# Binding a mixed surface on filamentous hemagglutinin

A protein surface that combines hydrocarbon side chains, exposed backbone and charged groups poses a chemical problem: a binder must displace water from it while compensating any polar group it buries. Here the surface belongs to a segment of filamentous hemagglutinin, and its partner is a helical minibinder of 85 residues.

Target sequence: MPKIHVMSVIGSAVPAPLRADGLLACWYVVSDGVAVGGPFTSRAAAQLTASRETHRTAQHSTQH

Starting binder: MSREELIEAFLKNVRKVVLPQMPGAEGERLVKAFTKEARKIFKGKDGKKNEKRLIKLVKKTFADMDDIETLIGFAEYIVEQIEKQ

Predicted structure:
């Protein structure tokens, strides 16, 4: 099963529009090293999305 | 960004991370206390020692907070950016 997790990004790696708004962090949902969600401006939003993706993937894998 | 703008951005971002996780008067009290102590650190001479001081302050002020790694990252980043001035 793919491993889905939340990755934080801090500082200069934050996309320019978010940095222009004064944000020093954003969060991405990552599946097997590939960003599948984000950038989120809160960790909670990223975690909710990651939970949905984990649940969806598990259902797909058990249904043949 | 000026040094002062960097410090204000740091303090604003700490507040943005903390208050959703610690709403109400307790969160406001902790952020205010952190801000006061952080400003004392920035009143001193700039340097890499401020990174350690800020990280220690984060851990002491916001112990057991879920997102404490983000605050530690802010401290590392802001000291690095000030040093580039």
């Amino acid at each position: 099963m793919p491993k889905i997790h939340v990755m934080s990004v801090i500082g200069s790696a934050v996309p320019a529009p978010l940095r222009a708004d004064g944000l020093l962090a954003c969060w991405y949902v990552v599946s097997d090293g590939v960003a599948v969600g984000g950038p989120f401006t809160s960790r909670a939003a990223a975690q909710l999305t990651a939970s949905r993706e984990t649940h969806r993937t598990a259902q797909h894998s058990t249904q043949h | 960004m000026s040094r002062e703008e960097l410090i204000e951005a740091f303090l604003k971002n700490v507040r943005k991370v903390v208050l959703p996780q610690m709403p109400g008067a307790e969160g406001e009290r902790l952020v205010k206390a952190f801000t006061k102590e952080a400003r004392k650190i920035f009143k001193g001479k700039d340097g890499k020692k401020n990174e350690k001081r800020l990280i220690k302050l984060v851990k002491k002020t916001f112990a057991d907070m879920d997102d404490i790694e983000t605050l530690i990252g802010f401290a590392e980043y802001i000291v690095e950016q000030i040093e580039k001035q």

All structures and binding outcomes described here are computational predictions, not measurements. Each variant is made from, and compared with, the incumbent, meaning the best design so far. Substitutions always refer to the binder.

## Helices 1 and 4 of the binder

The first variant combines K16V, in helix 1, with T70L and Y77S, in helix 4. The starting binder cannot be placed reliably on the target, so the original residues have no assignable contacts. The variant ranks lower. Its placement is also uncertain, and no single substitution can be blamed.

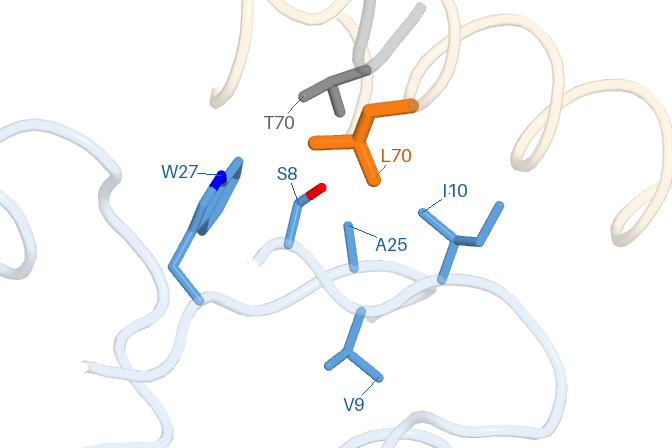
T70L near target Ile10, Ala25 and Trp27, with the old side chain in gray, the new one in orange and target residues in blue. In every panel, a dashed line is a polar contact in that particular model; the text follows the consensus of the predictions, so the two can differ.

T70P alone replaces the same threonine with proline. Predicted affinity decreases. There is still no dependable binding geometry to explain why.

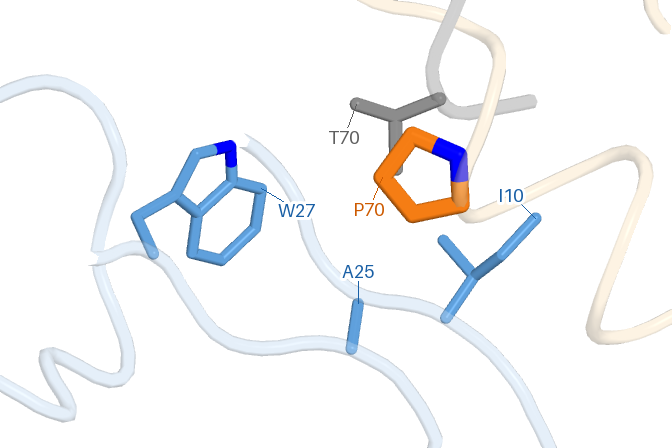
T70P with target Ile10, Ala25 and Trp27.

Y77T exchanges an aromatic ring, its partners unknown, for a small branched side chain. This is predicted to destabilize the complex. Lost contact area is a possible cause, though the binder's position remains unresolved.

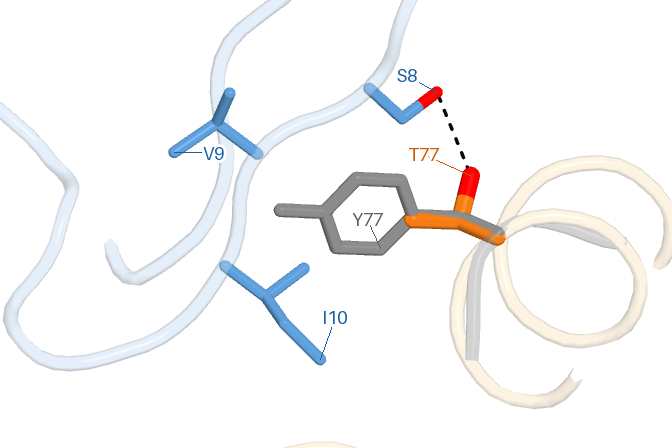
Y77T beside target Ser8, Val9 and Ile10, with the old binder laid onto the new pose.

A9L enlarges a helix 1 alanine that likewise has no defined partner. The variant ranks higher and becomes the incumbent. Leu9 rests against target Gly22 and Leu24, suggesting that the added hydrocarbon helps settle the binder in one orientation.

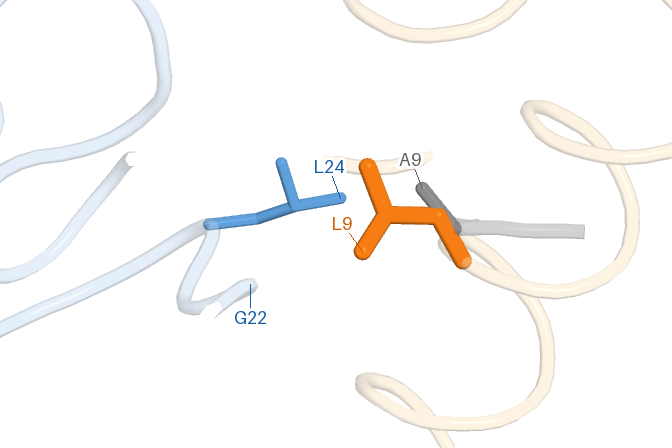
A9L with target Gly22 and Leu24.

Further along helix 1, P20D replaces a proline that makes no consistent target contact. Predicted affinity increases greatly, and the substitution is kept. Asp20 only grazes target Thr41 and Ser42, too little to explain so large an effect. Removing proline may relieve helix strain, and a carboxylate may suit the nearby start of a target helix, where backbone NH groups lack partners.

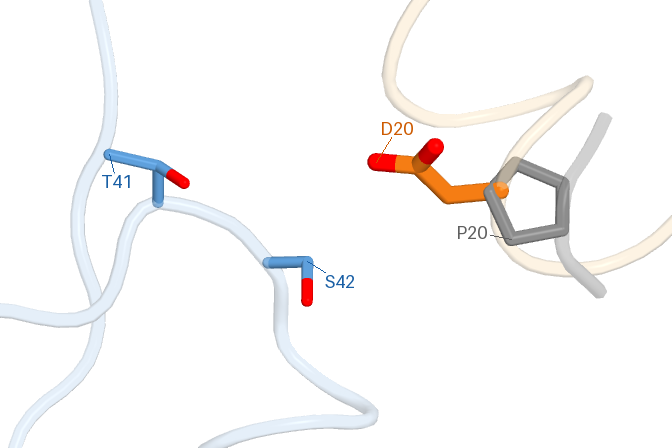
P20D with target Thr41 and Ser42.

The next variant carries L9I, D20P and I78T. Beforehand, Leu9 covers target Gly22 and Leu24, Asp20 skims Thr41 and Ser42, and Ile78 just reaches Leu24. The combination ranks far lower and loses its defined placement. Restoring proline reverses a large gain and probably contributes, but the three effects cannot be separated.

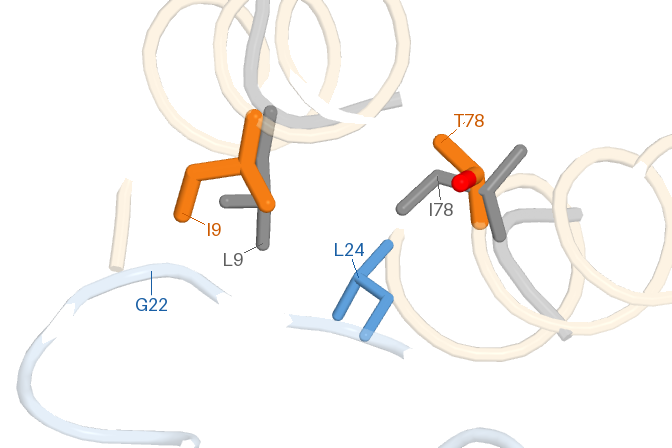
L9I and I78T with target Gly22 and Leu24.

T70P now returns in a binder whose Thr70 lies against target Ile10. It is predicted to stabilize the complex and is carried forward. Pro70 keeps that contact, while binder Asp20 settles against target Ser42 and hydrogen-bonds to the backbone of Arg43 and Ala44. Proline is often tolerated near a helix's beginning and may adjust how this binder sits. The same substitution ranks lower in the starting design, so its benefit apparently depends on Leu9, Asp20 or both.

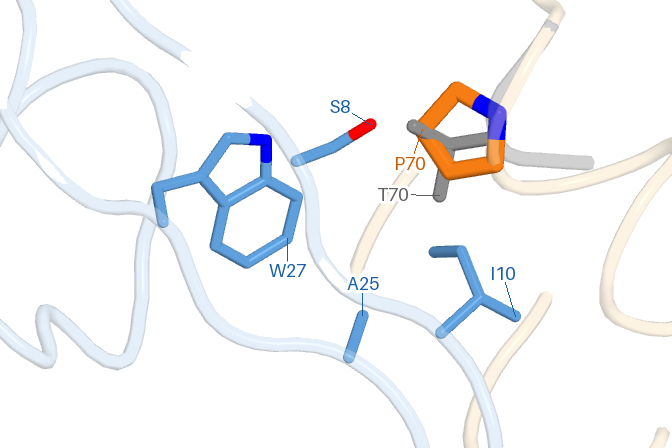
T70P with target Ser8, Ile10, Ala25 and Trp27.

## Around target Arg43

Q21W puts tryptophan in place of a helix 1 glutamine that leans on target Arg43. Predicted affinity is lower. Trp21 finds no lasting partner, and binder Asp20 loses its packing against target Ser42, so the bulky ring probably fits poorly here.

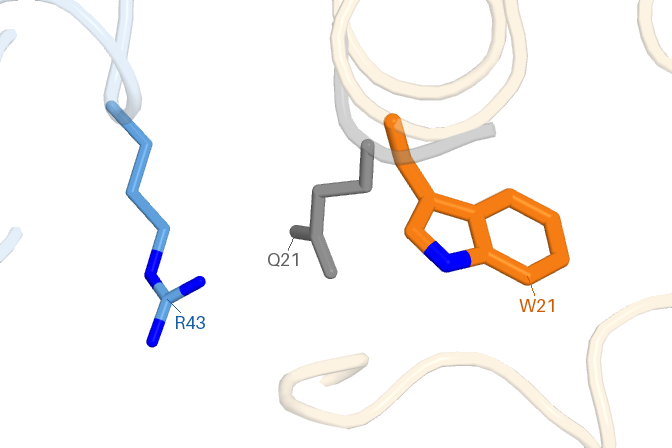
Q21W with target Arg43.

D66M alters a loop aspartate that forms a salt bridge with target Arg43. This variant ranks lower. Met66 has no persistent contact with the target, and the missing charge pair is the likely cost.

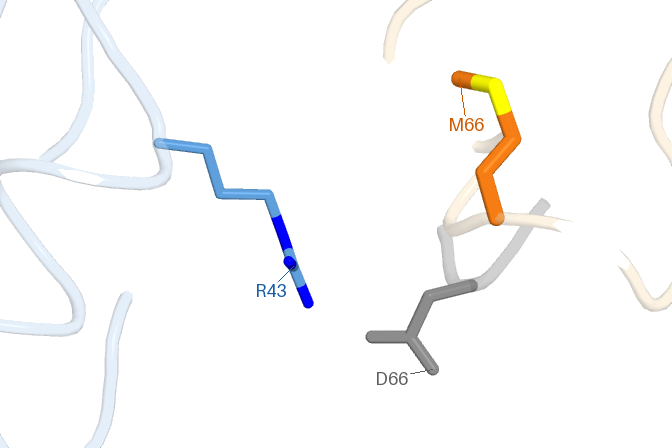
D66M with target Arg43.

K16R, Q21M and A25P come together. Binder Lys16 touches target Leu23 and hydrogen-bonds to the Thr41 backbone, Gln21 meets target Arg43, and binder Ala25, in helix 2, has no regular target partner. Predicted affinity decreases. Arg16 and Met21 preserve the packing, but the bond to Thr41 disappears, although Asp20 gains one to target Ser42. Either the lost bond or a proline within helix 2 could be responsible.

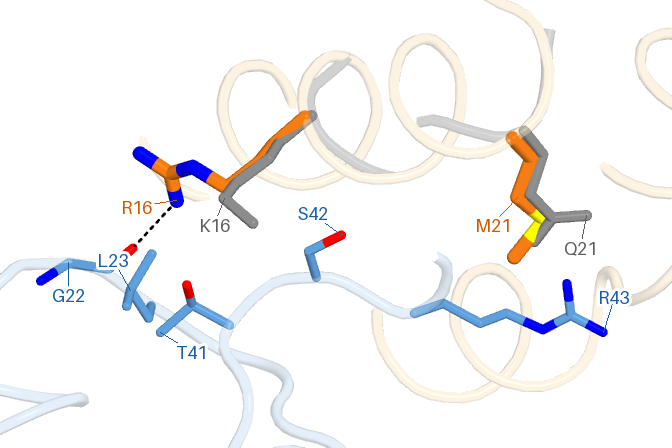
K16R and Q21M with target Leu23, Thr41, Ser42 and Arg43.

D66E lengthens the acidic side chain paired with target Arg43. Predicted affinity is essentially unchanged, and the incumbent stays. Glu66 retains the salt bridge and also lies against the arginine. Taken with the methionine result, this suggests that charge matters more here than length.

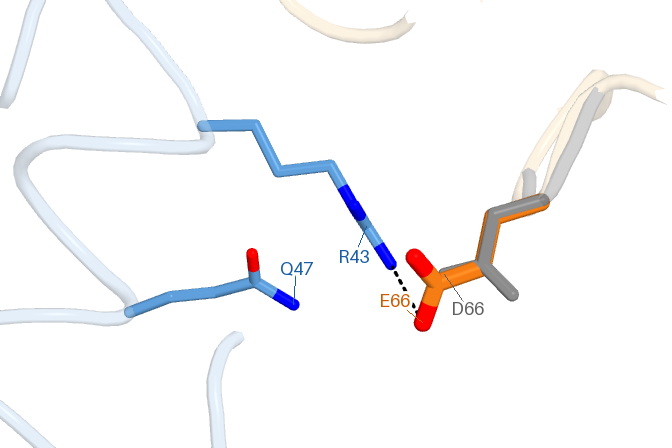
D66E with target Arg43 and Gln47.

## The target's strands and neighboring loops

P70Y introduces a large aromatic residue where proline touches target Ile10. The substitution is predicted to destabilize the complex severely, and no reliable arrangement remains. Tyrosine may be too bulky for a position that accommodates threonine or proline.

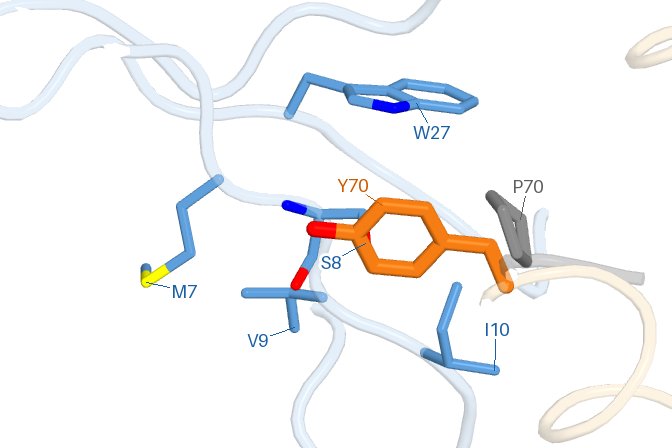
P70Y near target Ser8, Ile10 and Trp27, with the variant laid onto the earlier design's pose.

Another variant joins N13R, K16R and F74Y. In the incumbent, Asn13 hydrogen-bonds to the backbone of target Gly22 and Leu24 and nestles against Leu23 and Leu24. Lys16 engages target Leu23 and Thr41, while Phe74, in helix 4, covers target Ile10, Leu24 and Ala25. Predicted affinity is far lower, and the binding geometry becomes uncertain. Losing the asparagine's bonds or burying a new hydroxyl could each be costly, but neither is tested separately here.

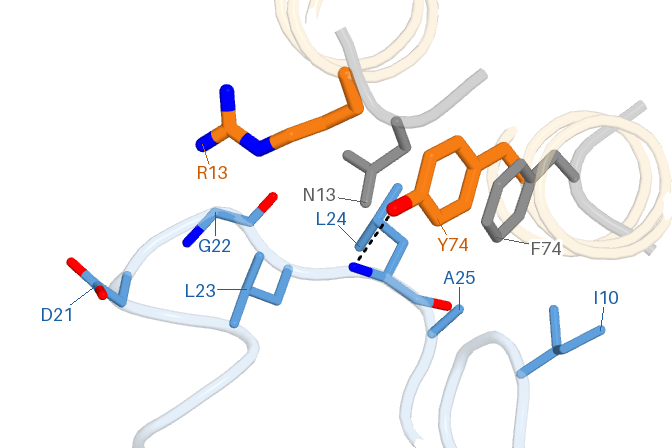
F74Y and N13R with target Ile10, Gly22, Leu23, Leu24 and Ala25.

Y77H changes the ring that sits against target Gly11 and Leu24. The variant ranks about level with the incumbent and is not adopted. His77 makes the same contacts, so a flat ring may suffice without the tyrosine hydroxyl.

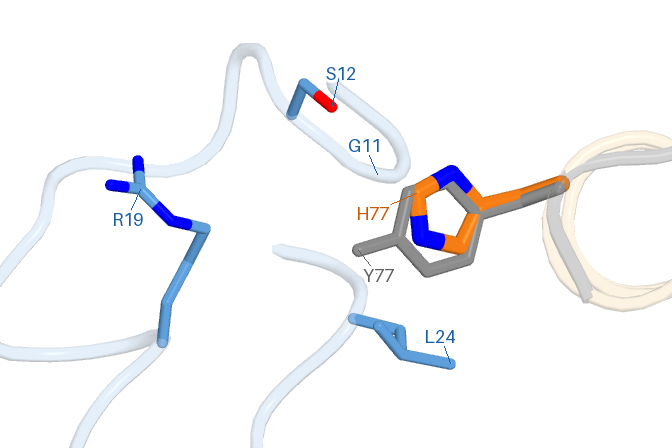
Y77H with target Gly11, Ser12, Arg19 and Leu24.

N13F, on its own, replaces the amide bonded to the backbone of target Gly22 and Leu24. Predicted affinity decreases sharply, and the binder can no longer be positioned with confidence. Phenylalanine cannot form those hydrogen bonds and needs more room. Together with the arginine-containing variant, this points to a need for a compact polar group.

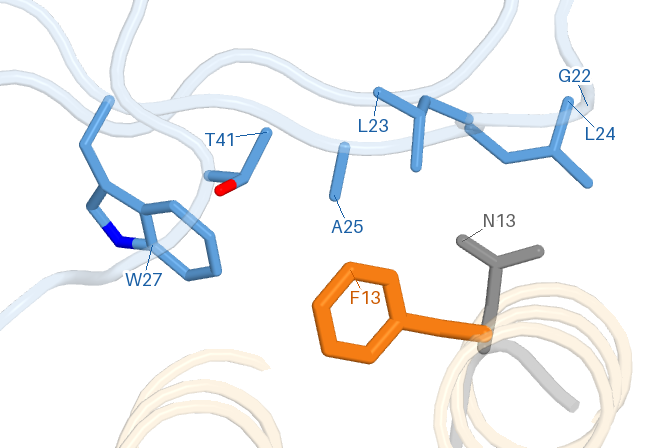
N13F with target Gly22, Leu23 and Leu24.

K16Y, D66E and F74L alter three contacts at once: Lys16 with target Leu23 and Thr41, Asp66 with target Arg43, and Phe74 with target Ile10, Leu24 and Ala25. The variant ranks higher and becomes the incumbent.

Tyr16 spreads across target Leu23, Ala25, Trp27 and Thr41, hydrogen-bonding to the backbone of Ala25 and Thr41. Glu66 keeps the salt bridge, and Leu74 touches target Ile10 and Leu24 but not Ala25. Elsewhere, Asp20 gains a hydrogen bond to target Ser42 and contact with Arg43, while Pro70 leaves target Ile10. Tyrosine's combination of ring and hydroxyl is a plausible source of the gain, and D66E alone is neutral, but no variant separates K16Y from F74L.

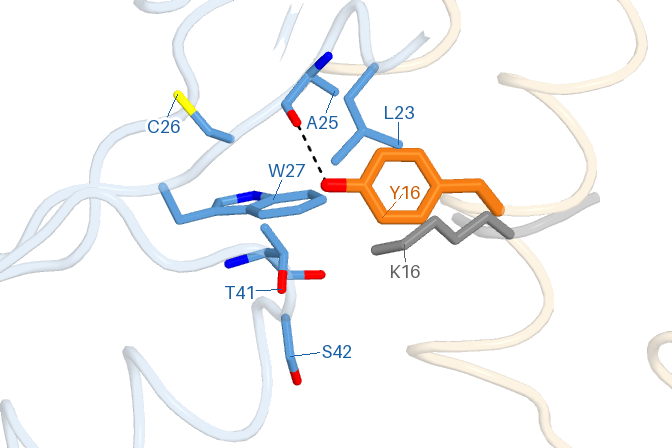
K16Y with target Leu23, Ala25, Trp27 and Thr41.

## The whole interface

This last variant is the best overall and ranks far higher than the start. It carries A9L, K16Y, P20D, D66E, T70P and F74L, and its interface is predicted with confidence.

Final binder: MSREELIELFLKNVRYVVLDQMPGAEGERLVKAFTKEARKIFKGKDGKKNEKRLIKLVKKTFADMEDIEPLIGLAEYIVEQIEKQ

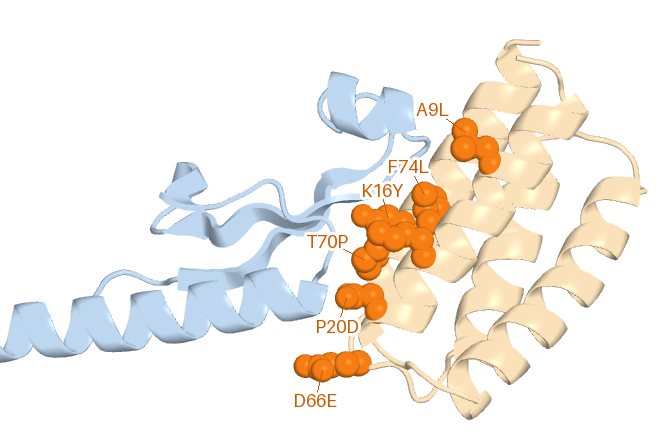
The final complex, with the target in pale blue, the binder in pale orange and side chains that differ from the start as orange spheres.

The predictions favor nonpolar cover around target Leu24, supplied by binder Leu9, a hydrophobic residue at 74 and a ring, tyrosine or histidine, at 77. Binder Tyr16 and Val17 extend this cover to target Trp27.

They also favor well-placed partners for the target's exposed backbone: Asn13 for Gly22 and Leu24, Tyr16 for Ala25 and Thr41, and Asp20 for the helix beginning at Arg43. That arginine's side chain pairs with acidic binder residues at 66 and 67, with Gln21 alongside.

The predictions disfavor bulky replacements at binder positions 13, 21 and 70, loss of the negative charge at 66, and proline at 20. Proline at 70 is favored only in the background that already contains Leu9 and Asp20, so a substitution has to be judged within the design that carries it.